# A nanobody against a clostridial DUF4767 protein

Target, a DUF4767 domain-containing protein from Clostridia (possibly a single domain of it): MSKYEKKVYGKFSSIVNYLHEAVMSGSASSSYEDGSDYQDGDYQMALRVYERYSWTGANRVSLTLVVAGSHQEYWVTAITSGGSQGMFMKVNTLGESSFLETIVKAIDQL

Starting nanobody (VHH): EVQLVESGGGVVQPGGSLRLSCVASRITVSERYMAWYRQTPGNQRDWLATISPDGSTFYADSVKGRFTVSRDNAKNTVYLQMNSLRPEDTALYYCRDQNKGYWGQGTLVTVSS

A model of the two together, with the target as the first chain:
Amino acid sequence: MSKYEKKVYGKFSSIVNYLHEAVMSGSASSSYEDGSDYQDGDYQMALRVYERYSWTGANRVSLTLVVAGSHQEYWVTAITSGGSQGMFMKVNTLGESSFLETIVKAIDQL
Amino acid sequence: EVQLVESGGGVVQPGGSLRLSCVASRITVSERYMAWYRQTPGNQRDWLATISPDGSTFYADSVKGRFTVSRDNAKNTVYLQMNSLRPEDTALYYCRDQNKGYWGQGTLVTVSS
Repeated sequence: MSKYEKKVYGKFSSIVNYLHEAVMSGSASSSYEDGSDYQDGDYQMALRVYERYSWTGANRVSLTLVVAGSHQEYWVTAITSGGSQGMFMKVNTLGESSFLETIVKAIDQL
Repeated sequence: EVQLVESGGGVVQPGGSLRLSCVASRITVSERYMAWYRQTPGNQRDWLATISPDGSTFYADSVKGRFTVSRDNAKNTVYLQMNSLRPEDTALYYCRDQNKGYWGQGTLVTVSS
């Protein structure tokens, strides 16, 4: 299980939609599983859960994104989980970025 | 059951234009991340463009400036306007509901003289 967190600035919906596309554009095997939105006054939170199927390893890797905060200042948390043992390293031998690496690059550009 | 039906593909000369349509049933396109992909034989489907629920649009670098994704909510239809077409744009084009992973059957675009 791996985690990346960063404080970002901008419009809430723009951040959420940008990160959604970063996840989904990387592979047709990525799927958006479910999510929730919450708003209490100026505070907003979006939860998004994605999966990516490893074609060669028959493994599923999940990615959970949370964007939460207020006043155009939000904390982005990305957590990946899934598979058994170290099958993720074998997928990377095909030159593909890991699920977490893809989203970390996108978050860093915010 | 959800159905996505693409149309508007065909044969066009380099530099030409086509508009693809994706008519959806049993979902509301304005509530979804609706996207276009394309596929050549032996390759994975490549993402091209997405329109988000709030109407914002996103494009792959290879098509930015040439392709435009849009929708008509009254017709429950998503469009891909393709301009300045090139032979390398020849592919089977798919519409996708990214929220649930539904795919259309595809519409073939051939760019050749």

## The site

The site spans a helical face of the target (N17, Y18, H20, E21, M24, S25), a loop at A28 and a strand running from S30 to D34. Residues are numbered sequentially along each chain, not by an antibody scheme.

In the starting nanobody, Y33 of CDR1 and S52, D54 and F58 of CDR2 gather around target N17, while T50 hydrogen-bonds to target E21. CDR3 reaches both helix and strand through R96, Q98 and N99. In the framework, W47 lies on target E21 and S25, and Y37 and W103 lie on target A28.

All structures and effects here are computed predictions of the interface, not measurements. Each candidate carries one nanobody mutation and is compared with the working design, the best so far.

## CDR3 and CDR1 at the centre of the site

Nanobody Q98 hydrogen-bonds to target H20 and rests against target M24. With Q98R, predicted binding is sharply reduced, and the candidate has no reliable placement on the target. Arginine is longer and charged, and its side chain cannot accept a hydrogen bond, so it probably fits poorly where the neutral amide sits.

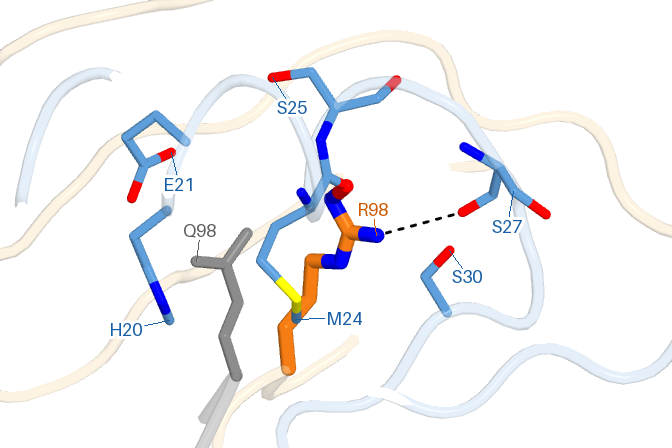
Q98R near target H20, E21 and M24, with the old side chain in gray, the new one in orange and target residues in blue. The close-ups each come from a single predicted structure, whose polar contacts are dashed; the text goes by what most predictions agree on, which may be fewer bonds.

R32T changes a CDR1 arginine that makes no consistent contact with the target. The mutation is predicted to impair binding severely, leaving the docking uncertain. Contacts do not explain this; the arginine may support the loop's shape or contribute through its charge.

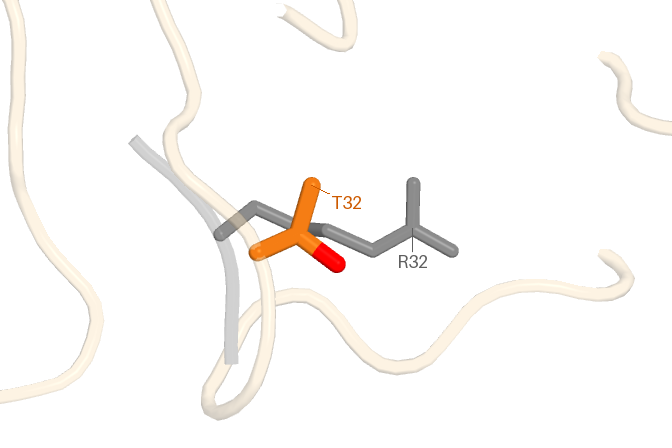
R32T, with no target residue near enough to be drawn.

Q98L puts a hydrocarbon side chain in place of the amide that meets target H20 and M24. Predicted binding falls steeply, and no dependable complex emerges. Leucine could suit a methionine neighbour but cannot hydrogen-bond to histidine. Together with Q98R, this suggests that the position needs glutamine's combination of size and polarity.

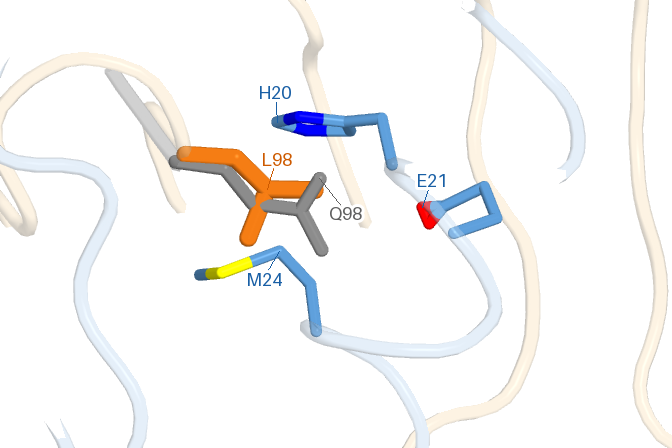
Q98L overlaid on the working design's pose, beside target H20, E21 and M24.

Next door, nanobody N99 lies against target Y32. N99I is predicted to impair binding greatly, and the nanobody's position becomes unclear. Isoleucine branches close to the backbone, which may be awkward here; added hydrophobicity alone does not seem to be enough.

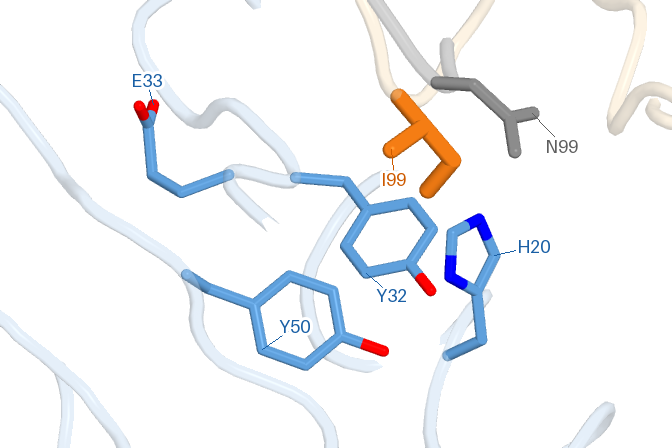
N99I overlaid on the working design's pose, with target H20, Y32, E33 and Y50.

## CDR2 and CDR1 around target N17

S52G removes the small CDR2 side chain that touches target N17. Predicted binding is reduced, and the model cannot place the candidate with confidence. Glycine offers less surface to pack and probably makes the loop more flexible.

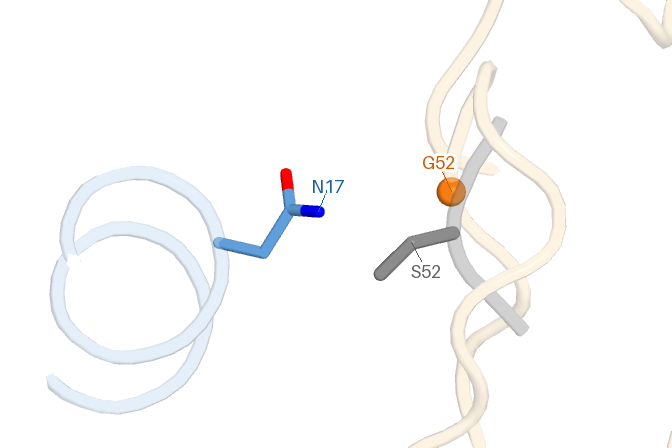
S52G next to target N17.

Nanobody Y33 hydrogen-bonds to target N17 and packs against both N17 and H20. Cutting it back with Y33A brings a large drop in predicted binding, with no settled binding mode. A methyl group presumably leaves empty most of the space that the ring fills against the helix.

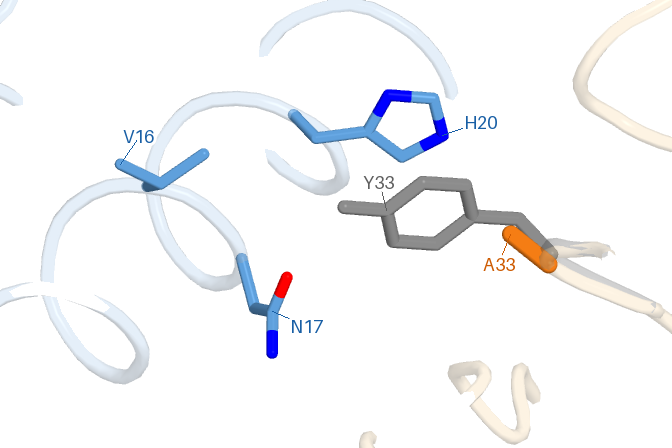
Y33A overlaid on the working design's pose, near target V16, N17 and H20.

Y33F keeps the ring that lies on target N17 and H20 and removes only its hydroxyl. Predicted binding is again much reduced, and the docking is unreliable. The hydroxyl therefore appears to matter in its own right, plausibly through its hydrogen bond to N17 in this design.

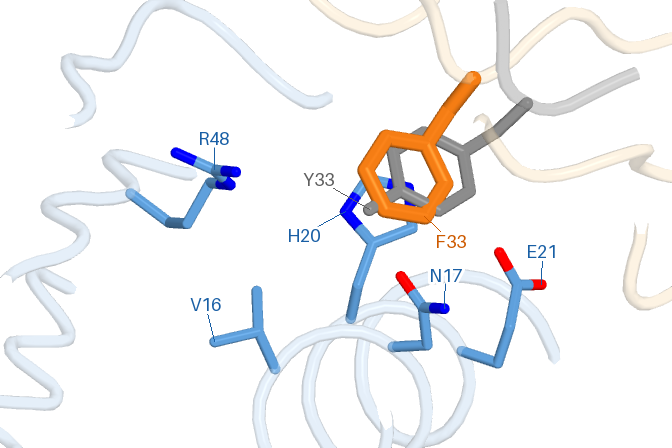
Y33F among target V16, N17, H20, E21 and R48.

Y33T offers a hydroxyl on a short side chain in place of the tyrosine at target N17 and H20. It is predicted to impair binding heavily and yields no trustworthy pose. Threonine probably cannot reach as far, so the position seems to need both the ring and the polar tip.

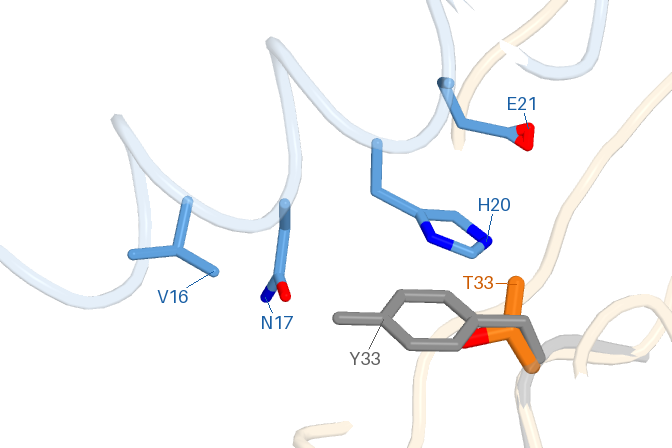
Y33T overlaid on the working design's pose, with target V16, N17, H20 and E21.

S52F swaps the serine touching target N17 for an aromatic ring. Predicted binding is improved, and this candidate becomes the working design. F52 packs on target H20 as well as N17, and covering more of the helix is the likely benefit, consistent with the loss seen for glycine. Its neighbours adjust: nanobody Y33 gives up its contacts with N17 and packs on target Y32, while nanobody S56 gains a hydrogen bond to N17.

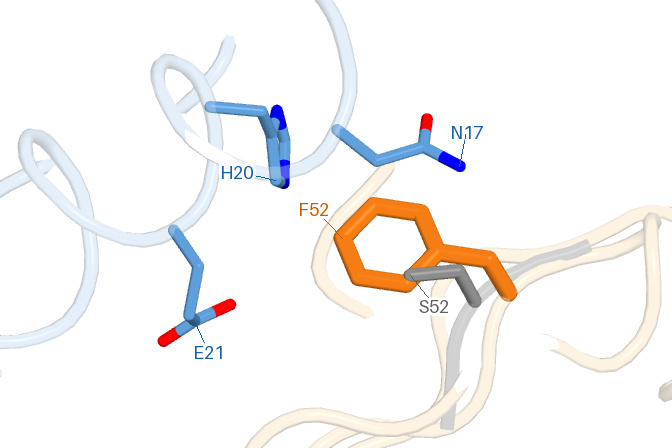
S52F beside target N17, H20 and E21.

F52P replaces the ring now lying across target N17 and H20 with proline. The mutation is predicted to impair binding, so F52 stays. P52 touches only N17. Nanobody Y33 recovers its hydrogen bond to N17, and Q98 trades a hydrogen bond with target E21 for a backbone one with target Y32. These shifts apparently do not make up for the lost packing on H20.

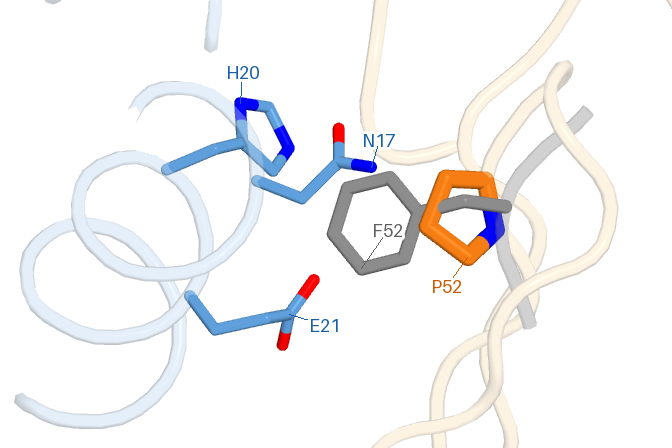
F52P with target N17, H20 and E21.

## CDR3 along the target strand

In the working design, nanobody N99 only grazes target Y32. With N99Y, predicted binding is greatly improved, and the mutation is carried forward alongside S52F.

Y99 packs on target Y32 and E33, and the surrounding loop engages the target's main chain. Nanobody Q98 and K100 both form backbone-to-backbone hydrogen bonds with Y32, and R96 gains a hydrogen bond to the backbone of target A28, although Q98 loses its bond to E21. A broad, flat ring lying on the strand probably helps hold CDR3 in register with it, which isoleucine may be unable to do.

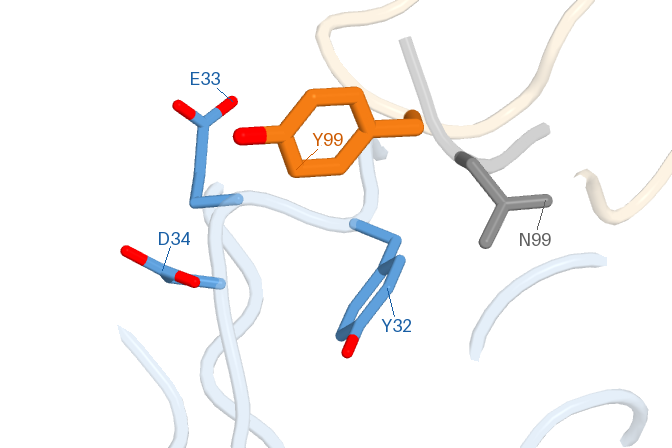
N99Y against target Y32, E33 and D34.

Nanobody G101 makes only faint contact with target S31. G101R leaves predicted binding essentially unchanged and is not adopted. The arginine hydrogen-bonds to target S31 and the backbone of S29, and packs on target S31 and Y53. The extra contacts bring no evident gain, perhaps because ordering a long, flexible side chain costs about as much as they return.

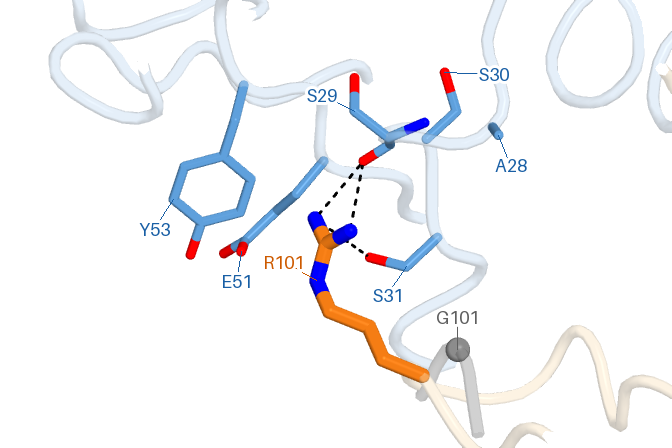
G101R near target A28, S29, S30, S31, E51 and Y53.

Y99L exchanges the ring that covers target Y32 and E33 for an aliphatic side chain. Predicted binding is strongly reduced, and tyrosine is retained. L99 still meets Y32 but no longer E33. Other nanobody contacts go too: Y33 with target Y32, F58 with target E21, and R96 with the target A28 backbone. Q98 regains its bond to E21. As with isoleucine, hydrophobic bulk seems a poor substitute for tyrosine's shape and reach.

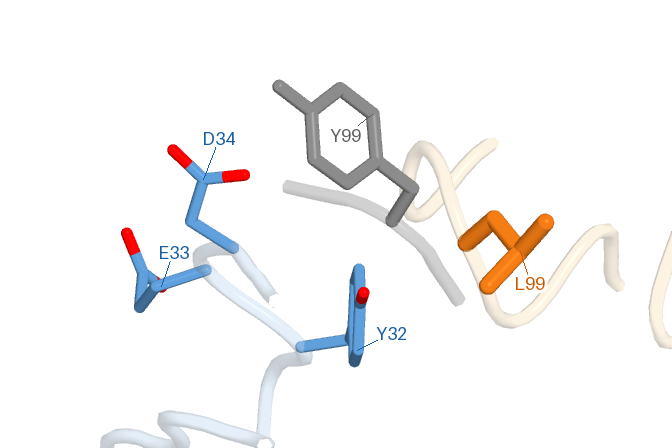
Y99L beside target Y32, E33 and D34.

## CDR1 and CDR2 beside the target helix

Nanobody Y33 now packs on target H20 and Y32 and hydrogen-bonds to target R48. Y33N is predicted to impair binding markedly, and the model finds no convincing placement. Asparagine can form hydrogen bonds, but is probably too short to fill the space between the two target rings and reach R48.

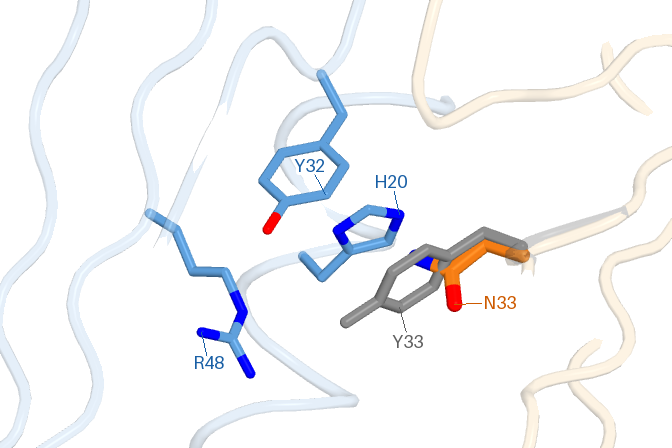
Y33N overlaid on the working design's pose, with target H20, Y32 and R48.

S56I alters the CDR2 serine that hydrogen-bonds to target N17. Here predicted binding suffers a large loss. I56 has no polar group to offer and hardly contacts N17, which suggests that the serine's hydrogen bond is worth more than added bulk at this spot.

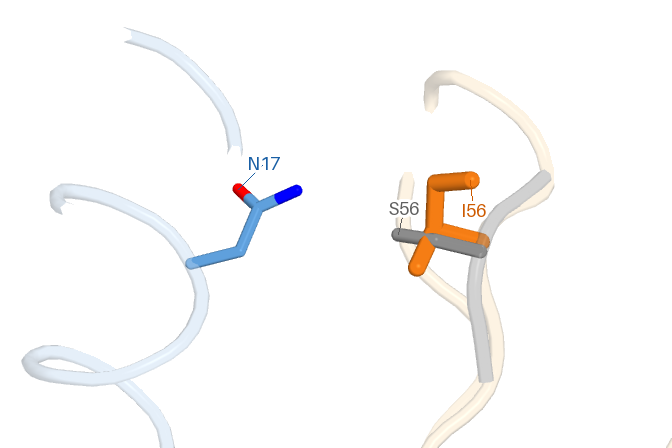
S56I next to target N17.

Y33K puts a flexible, positively charged chain where the tyrosine meets target H20, Y32 and R48. Predicted binding is reduced, so the working design stands. The nanobody docks differently, with K33 hydrogen-bonding to target S30 and to the backbones of M24, S27 and S30, and packing on M24 and A28. Lysine lacks the ring and may be repelled by target R48. Its new contacts belong to another binding mode and do not add to the existing one.

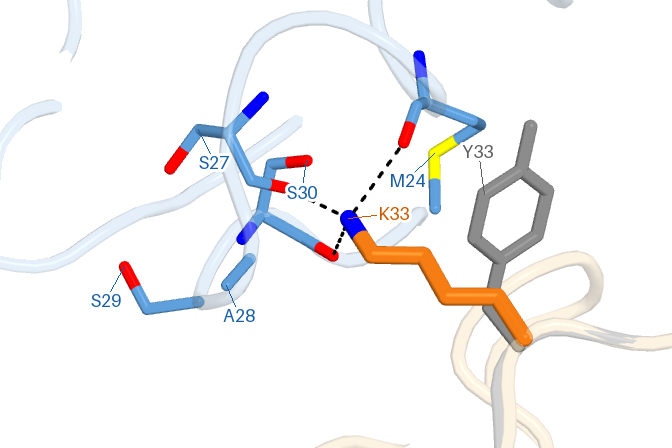
Y33K with the working design overlaid on the candidate's pose, near target M24, S27, A28, S29 and S30.

## What the target wants

The best design overall is S52F/N99Y. Its predicted binding is much improved over the start, and its interface is modelled with confidence.

Final sequence: EVQLVESGGGVVQPGGSLRLSCVASRITVSERYMAWYRQTPGNQRDWLATIFPDGSTFYADSVKGRFTVSRDNAKNTVYLQMNSLRPEDTALYYCRDQYKGYWGQGTLVTVSS

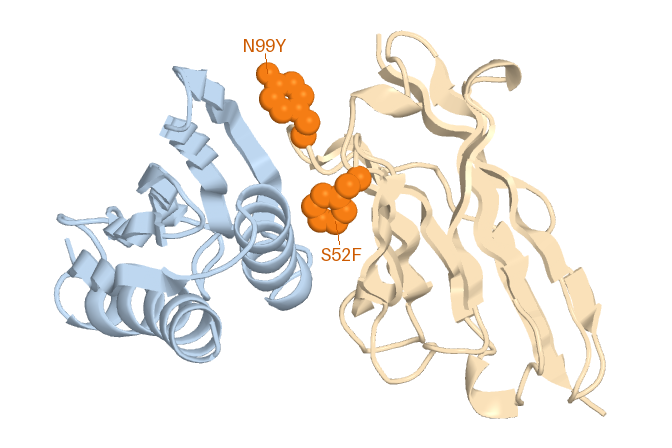
The final complex, with the target in pale blue, the nanobody in pale orange and the side chains that differ from the start as orange spheres.

The predictions favor aromatic rings at three nanobody positions: phenylalanine at 52 over target N17 and H20, tyrosine at 99 over target Y32 and E33, and tyrosine at 33, packed on target H20 and Y32 with its hydroxyl bonded to R48. They also favor neutral polar partners for the helix, with glutamine at 98 for target H20 and serine at 56 for target N17.

The remaining contacts come from nanobody residues that are not varied, so their individual weight is unknown. D54 hydrogen-bonds to target N17, W47 and T50 hydrogen-bond to target E21, and F58 lies along the helix. Y37, W103 and R96 meet the target loop at A28. K100 pairs with the strand's backbone and forms a salt bridge with target E33.

The substitutions to avoid, on these predictions, are glycine or proline at 52, branched aliphatic residues at 56, 98 or 99, arginine at 98, and every tested replacement for Y33, even phenylalanine. Nanobody R32 is best kept despite its lack of steady contact, while arginine at 101 is tolerated without a predicted gain.